The target was a transposase Tnp1/En/Spm-like domain-containing protein from Brassicaceae, possibly a single domain of it.

Target sequence: MSESTSTSSQHKSTPYQHVKEDKKCKLLDISGENRVVAEGRWSSNNPEQLVHFVPLGHNAVRVWVDVVKVNDTAVWKPTSAIEGMEDAIGTTIAWPEDKVVIF

Starting minibinder: MSKEEIKDILEILEIIFKFQIEILEILQKIRKKIRKLLKKYAEEDDDDAGEILSKLYTELMEITNEFQNAAEEKYQEFKKMKKEAEEKQ

Folding the sequences together gives this model.
């Protein structure tokens, strides 16, 4: 089993796992503006990956939300506990793949 | 093992996963309430309460994330097992 080595120092690559916390990303406004509404870390684009027990689906990315840039931003697929972007800080959400920019 | 016994075992597992999902939903709601309190105390300049709640929020998020990641992985495995069992009946 080969290991992935794209992690930062101290992150381990396992045979089943990929480096996640080093892929910083920006989340763009869904409404079509090039406005950054949040920043976080790219986690997965596997359609079968669960996000709060719901499959991610196609054309979506699971992201960890670290910083909110526009406070009134609604999450794309809300739950009862995660409706606005501020609710998502420290956990994952789904975001449209074409609105996620790796940097 | 009989078809009936396999069905009973799968039903028990489903109940367990449903319970885990409900616990995790409650943990997320508690996290949301703590975040609202953090916002309130930042506006009132109560640094002591803000520091305590910030630590609680961080610890709760770490525990919740670990639990949810493990539960989601096992739930996905369970759904595969259930589908395979149903296709063989």
């Amino acid at each position: 089993m080969s290991e992935s080595t794209s992690t930062s120092s101290q992150h381990k690559s396992t045979p089943y796992q990929h480096v996640k916390e080093d892929k910083k990303c920006k989340l763009l406004d869904i409404s079509g503006e090039n406005r950054v509404v949040a920043e976080g870390r790219w986690s997965s684009n596997n359609p079968e990956q669960l996000v709060h027990f719901v499959p991610l689906g196609h054309n979506a990315v699971r992201v960890w939300v670290d910083v909110v840039k526009v406070n009134d931003t609604a999450v794309w697929k809300p739950t009862s506990a995660i409706e606005g972007m501020e609710d998502a800080i420290g956990t994952t959400i789904a975001w449209p793949e074409d609105k996620v920019v790796i940097f | 093992m009989s078809k009936e016994e396999i069905k009973d075992i799968l039903e028990i597992l489903e109940i367990i996963f449903k319970f885990q999902i409900e616990i995790l939903e409650i943990l997320q709601k508690i996290r949301k309430k703590i975040r609202k309190l953090l916002k309130k105390y930042a506006e009132e300049d109560d640094d002591d309460a803000g520091e305590i709640l910030s630590k609680l929020y961080t610890e709760l998020m770490e525990i919740t994330n670990e639990f949810q990641n493990a539960a989601e992985e096992k739930y996905q495995e369970f759904k595969k097992m259930k589908k395979e069992a149903e296709e063989k009946q």

All structures and all effects of sequence changes were predicted by computer, not measured.

The first candidate carried Ile21Lys, in helix 1 of the binder, where isoleucine had rested against target Phe53. Predicted recognition of the target was poorer than in the starting design, which remained the template for further edits. Lysine still reached Phe53, but binder Gln68 and Ala71 no longer did. A flexible, charged side chain probably made an inferior neighbor for the aromatic ring.

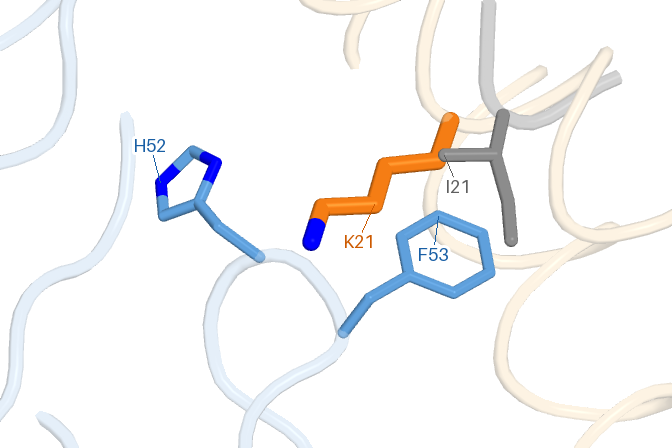
Ile21Lys beside target His52 and Phe53, with the old side chain in gray, the new one in orange and target residues in blue. Here and below, any dashes link polar atoms that lie close in one sampled model; the text follows the consensus of the predictions, so the two can differ.

Next came Glu72Val with Tyr75Trp, in helix 2. Both original residues touched target Phe53, and Glu72 also contacted Leu50 and hydrogen-bonded to the backbone of His52 and Phe53. Relative to the template, predicted affinity was greatly lowered. The complex could not be modelled with confidence. Valine cannot form those side-chain hydrogen bonds and tryptophan needs extra room, so either edit might have been responsible.

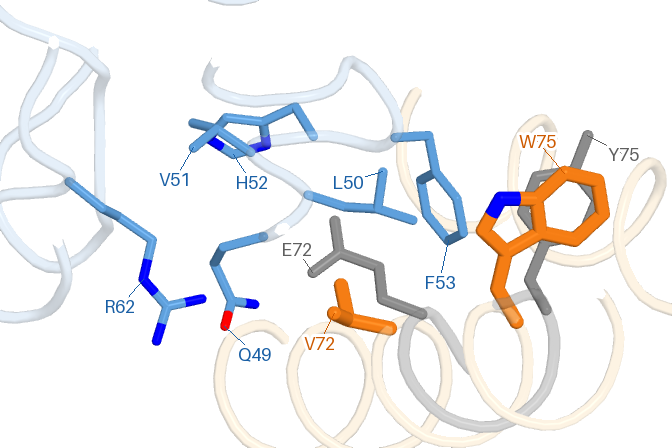
Glu72Val and Tyr75Trp near target Leu50, His52, Phe53 and Arg62.

Phe17Ile altered a helix 1 residue with no consistent target contact. Where this edit was made, computed affinity slipped. Isoleucine also stayed clear of the target, although binder Arg35 lost its packing and backbone hydrogen bond with target Glu86. The effect was presumably indirect, perhaps arising from the binder's own packing.

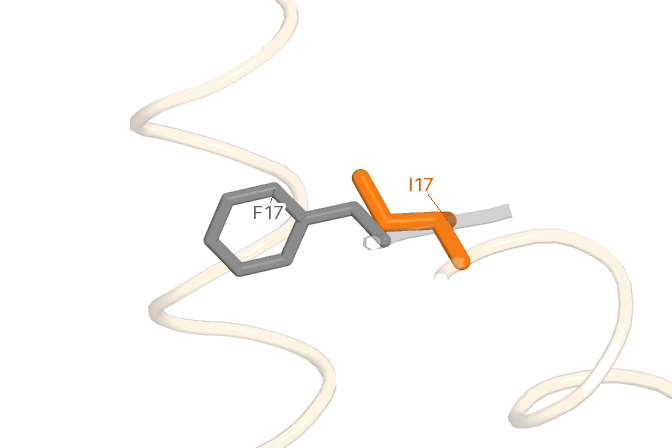
Phe17Ile, with no target residue close enough to draw.

Gln28Phe replaced a helix 1 glutamine that only grazed target His52, Ala81, Ile82 and Thr91. Prediction placed this candidate far above the template, and it became the new template. The phenyl ring lay against His52 and Thr91, while binder Arg31 moved its hydrogen bond from the backbone of target Asp87 to that of Gly90. A rigid, nonpolar ring apparently filled space that glutamine had occupied loosely, outweighing contacts lost by binder Tyr57 and Met61.

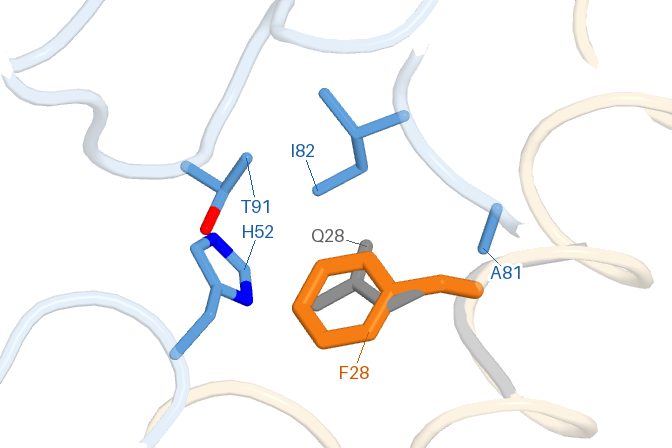
Gln28Phe among target His52, Ala81, Ile82 and Thr91, with the old binder superposed on the new pose.

Arg31His removed the helix 1 arginine now bonded to the backbone of target Gly90. The edit was neutral for predicted binding and was not kept. Histidine made no lasting contact, but the binder shifted, and its Tyr57, Met61 and Asn65 gained contacts with target Ile89, Gly90 and Thr91, respectively. These may have compensated for the lost bond.

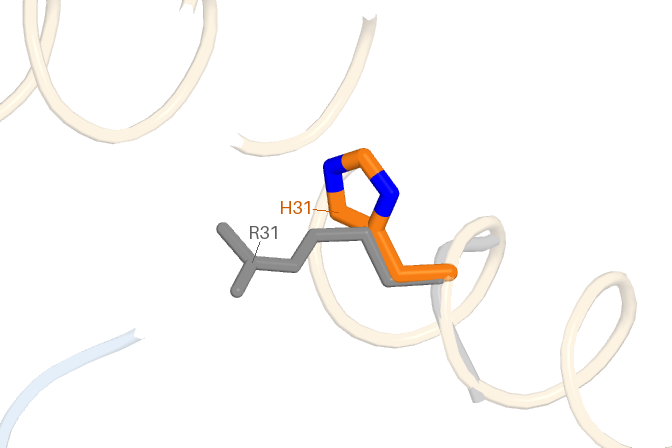
Arg31His, with the old binder superposed on the new pose and no target residue near enough to show.

Ser54Tyr and Tyr75Ile were combined in helix 2, where the serine had no regular partner and the tyrosine lay against target Phe53. In this variant, modelled recognition was far poorer than in the template. Tyr54 remained out of contact, while Ile75 touched both Leu50 and Phe53 of the target. The contacts did not explain the decline, though losing an aromatic partner for Phe53 was one possibility.

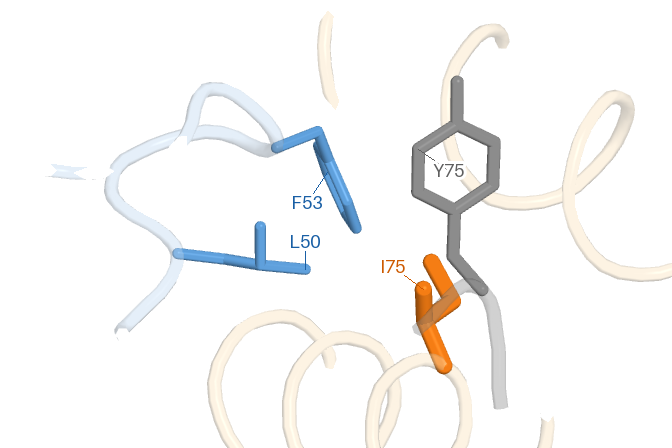
Tyr75Ile next to target Leu50 and Phe53.

The following candidate paired Lys29Asp with Glu72Ile. Lys29, in helix 1, had leaned on target Ser80 and Ala81, while Glu72 held the backbone of His52 and Phe53. Expected affinity fell far below the template's. The short aspartate scarcely reached Ala81, and isoleucine kept the packing at position 72 without the hydrogen bonds. Either loss could have mattered.

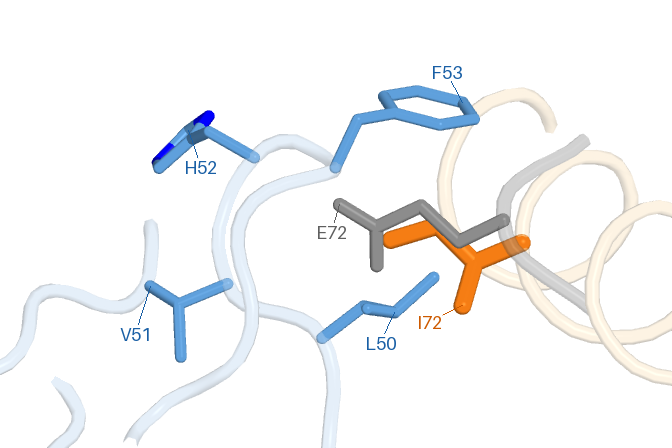
Glu72Ile alongside target Leu50, Val51, His52 and Phe53.

Glu25Asp and Arg31Ala shortened two helix 1 side chains. Glu25 had merely brushed target Ser80 and Ala81, and Arg31 was bonded to the Gly90 backbone. With both edits, predicted affinity climbed, and this candidate became the template. Asp25 hydrogen-bonded to Ser80, while Ala31 had no stable contact. The binder shifted so that its Arg35 and Tyr57 settled against target Ile89, Arg35 giving up salt bridges to Glu86 and Asp87. A better-placed carboxylate or the room left by arginine may have helped, but neither edit was tested alone.

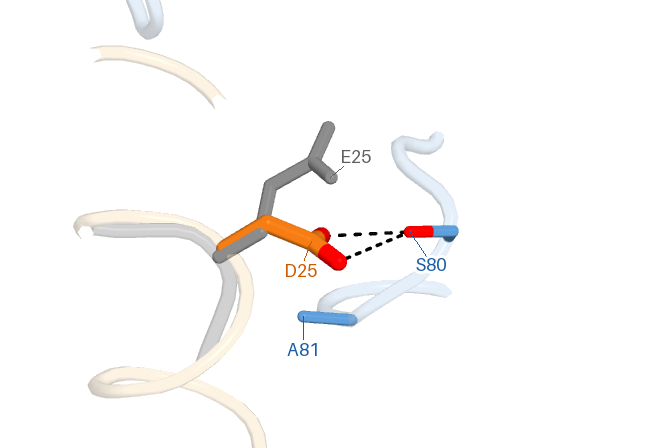
Glu25Asp beside target Ser80 and Ala81.

Asp45Gly, in the binder's loop, and Gly50Phe, in helix 2, changed residues lacking steady target contacts. The computation put the pair below the template. Neither new residue engaged the target consistently, yet binder Lys29 left target Ser80 and Ala81, and packing on Asp87 passed from binder Lys32 to Arg35. This suggested an indirect disturbance of helix 1.

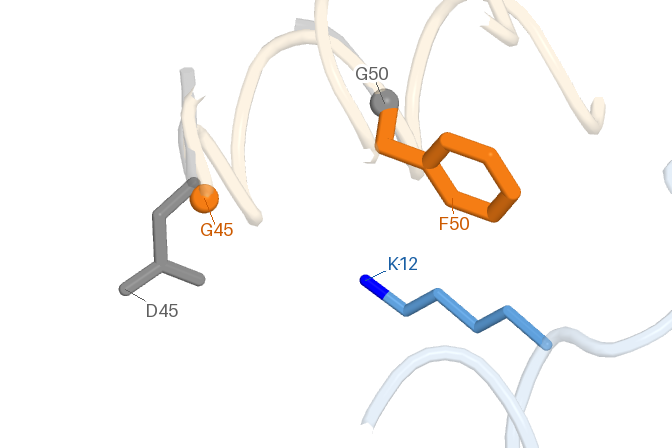
Gly50Phe and Asp45Gly with target Lys12, the old binder superposed on the new pose.

Ala71Ser added a hydroxyl to a helix 2 residue touching target Phe53. The edit counted as neutral for modelled binding, and the template stood. Serine preserved the contact, probably because it is nearly as small as alanine.

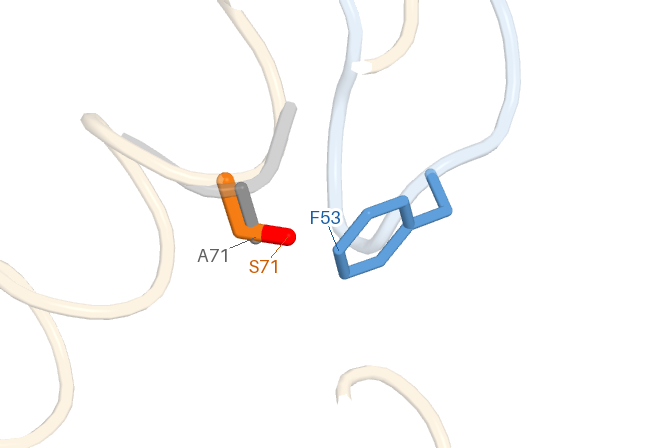
Ala71Ser next to target Phe53.

Met61Asn and Gln76Trp both lay in helix 2. Met61 had covered target Gly90 and Thr91, whereas Gln76 touched Leu50 and hydrogen-bonded to the Glu48 backbone. Predicted recognition was poorer in this variant than in the template. Asparagine made only glancing contact with Ile89 and Gly90, and tryptophan lay against Glu48 without the hydrogen bond. Lost nonpolar coverage, the lost bond, or both could have accounted for the result.

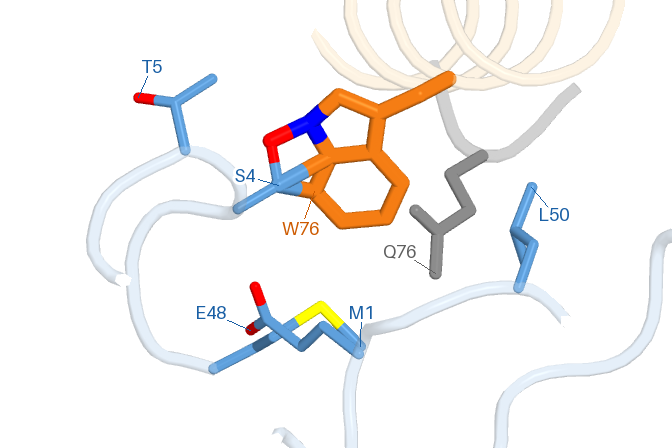
Gln76Trp near target Glu48 and Leu50, with Met1, Ser4 and Thr5 also shown.

Glu11Lys reversed a helix 1 charge away from the interface. It accompanied Gln68Leu in helix 2, where glutamine hydrogen-bonded to target His52 and touched both His52 and Phe53. Computed affinity was neither clearly raised nor lowered, and the edits were not retained. Lys11 found no partner, and leucine kept the packing without the bond.

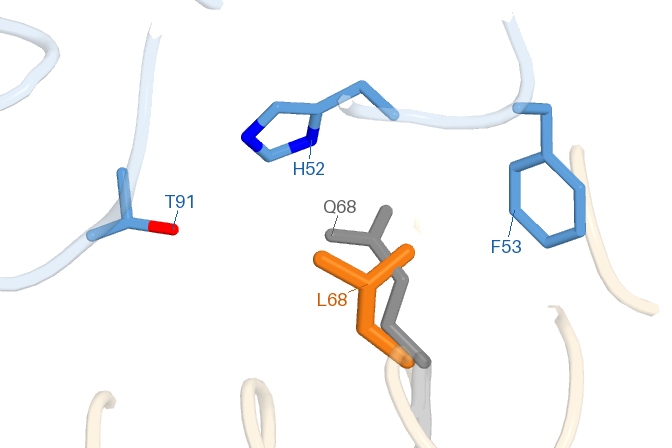
Gln68Leu near target His52, Phe53 and Thr91.

Gln68Leu was then made alone, replacing the same partner of target His52 and Phe53. Predicted affinity was preserved, and the template was unchanged. Leucine again touched both rings, suggesting that covering them was sufficient here and that the hydrogen bond was dispensable.

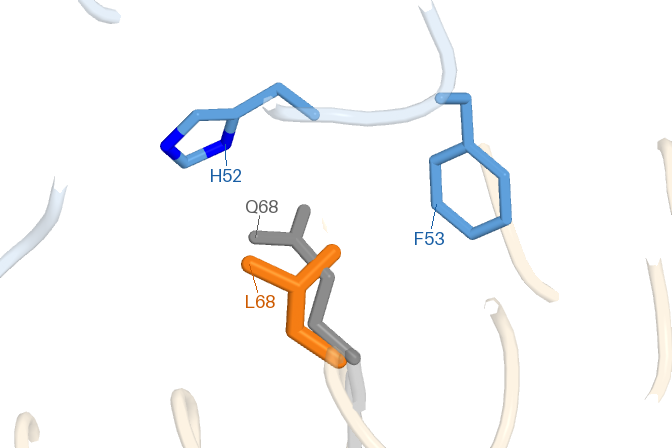
Gln68Leu against target His52 and Phe53.

Another candidate joined Ile21Lys, at the contact with target Phe53, to Gly50Phe, where glycine had no partner. The prediction placed it below the template. Lys21 still touched Phe53, and Phe50 reached target Lys12 and Ser13. The contacts of binder Lys29, Lys32 and Arg35 rearranged as in the earlier Gly50Phe candidate, hinting that the added ring caused that change. However, Ile21Lys had also lowered predicted affinity by itself, so the blame could not be assigned.

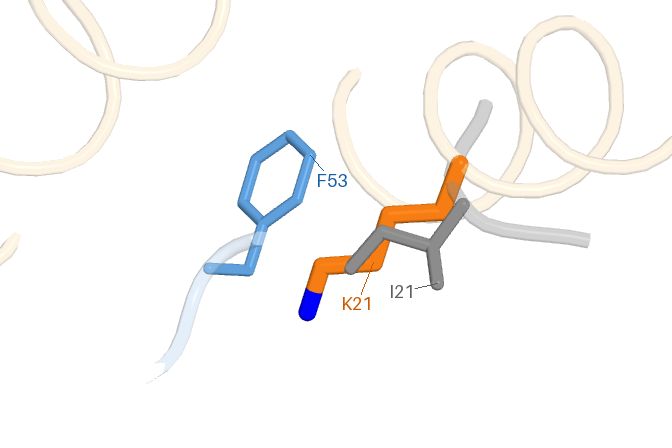
Ile21Lys beside target Phe53.

Tyr57Phe and Ala85Val were made in helix 2. Tyr57 had rested on target Ile89 and hydrogen-bonded to its backbone, while Ala85 lay outside the interface. The pair proved neutral for predicted binding and was not adopted. Without the hydroxyl, Phe57 only skimmed Ile89, and Val85 remained uninvolved. The tyrosine's bond thus seemed nonessential.

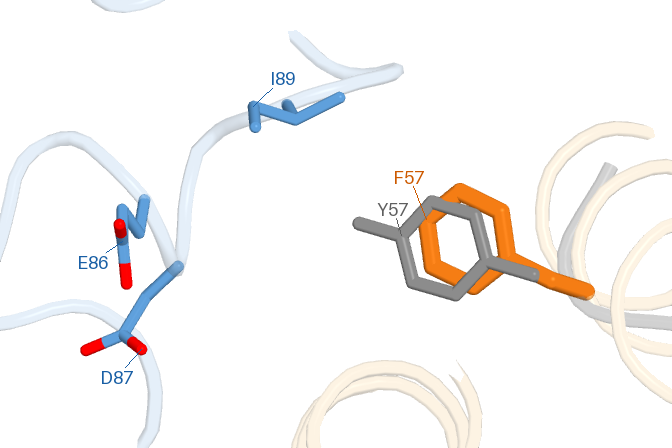
Tyr57Phe near target Glu86, Asp87 and Ile89.

Lys39His changed a helix 1 residue salt-bridged to target Glu86, and Glu72Leu changed the backbone partner of His52 and Phe53. In this variant, modelled recognition was poorer than in the template. His39 formed a hydrogen bond in place of the salt bridge. Leu72 retained packing but no backbone bonds, and binder Gln68 and Ala71 lost their packing on Phe53. Every nonpolar replacement of Glu72 had now accompanied a decline, which implicated its hydrogen bonds, although a second edit was always present.

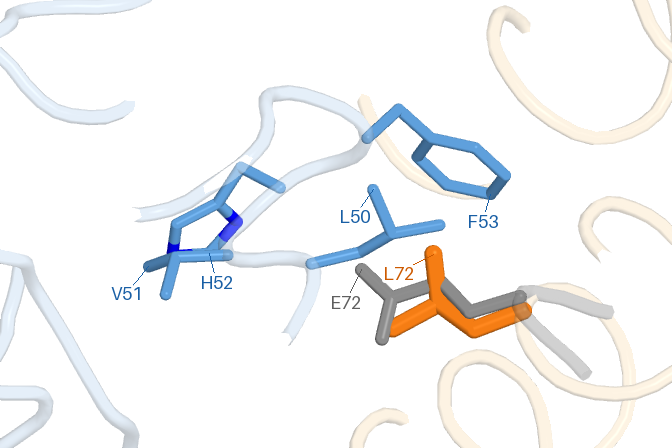
Glu72Leu alongside target Leu50, Val51, His52 and Phe53.

Phe28Trp enlarged the helix 1 ring that by now sat against target His52, Ile82 and Thr91. Relative to the template, expected affinity was lowered. Tryptophan kept His52 and Thr91 but lost Ile82, and binder Tyr57 no longer packed against target Ile89. The site appeared to fit a phenyl ring better than the bulkier indole.

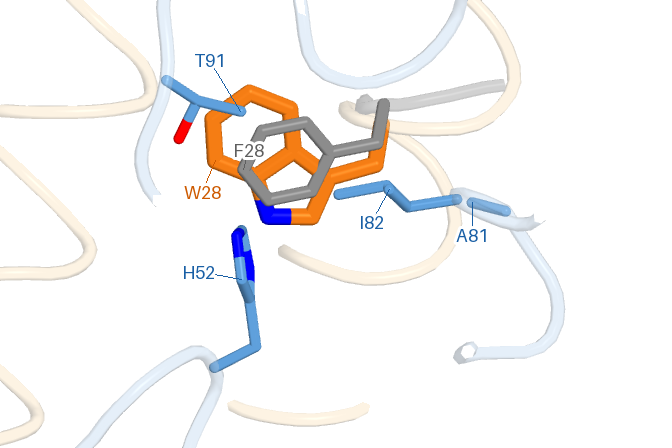
Phe28Trp among target His52, Ala81, Ile82 and Thr91.

The best design overall carried Glu25Asp, Gln28Phe and Arg31Ala. It had a confidently modelled interface and was predicted to bind far better than the starting design.

Final sequence: MSKEEIKDILEILEIIFKFQIEILDILFKIAKKIRKLLKKYAEEDDDDAGEILSKLYTELMEITNEFQNAAEEKYQEFKKMKKEAEEKQ

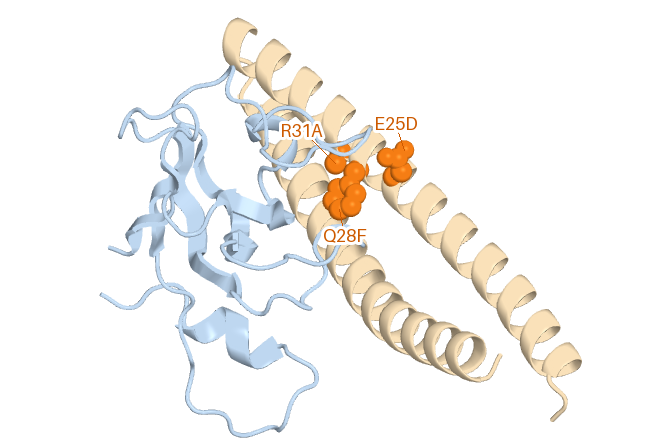
The final complex, with the target in pale blue, the binder in pale orange and side chains that differ from the start as orange spheres.

For this target, the predictions most clearly favored phenylalanine at binder position 28, set against target His52, Ile82 and Thr91, over either glutamine or tryptophan. They also favored Asp25, bonded to target Ser80, together with a small Ala31. Target Phe53 was best served by a largely nonpolar surround of binder Ile21, Leu24, Ala71 and Tyr75, with Glu72 holding the backbone of that target loop. Binder Met61 and Asn65 lay along target Gly90 and Thr91, while Lys29, Lys32, Lys39 and Gln76 supplied further contacts, although none of these was varied alone. Leucine at 68, serine at 71 and phenylalanine at 57 were tolerated without predicted gain. The predictions argued against lysine at 21 and isoleucine at 17 and, less conclusively because the edits came in pairs, against a nonpolar residue at 72, a replacement for Tyr75 or a bulky ring at 50.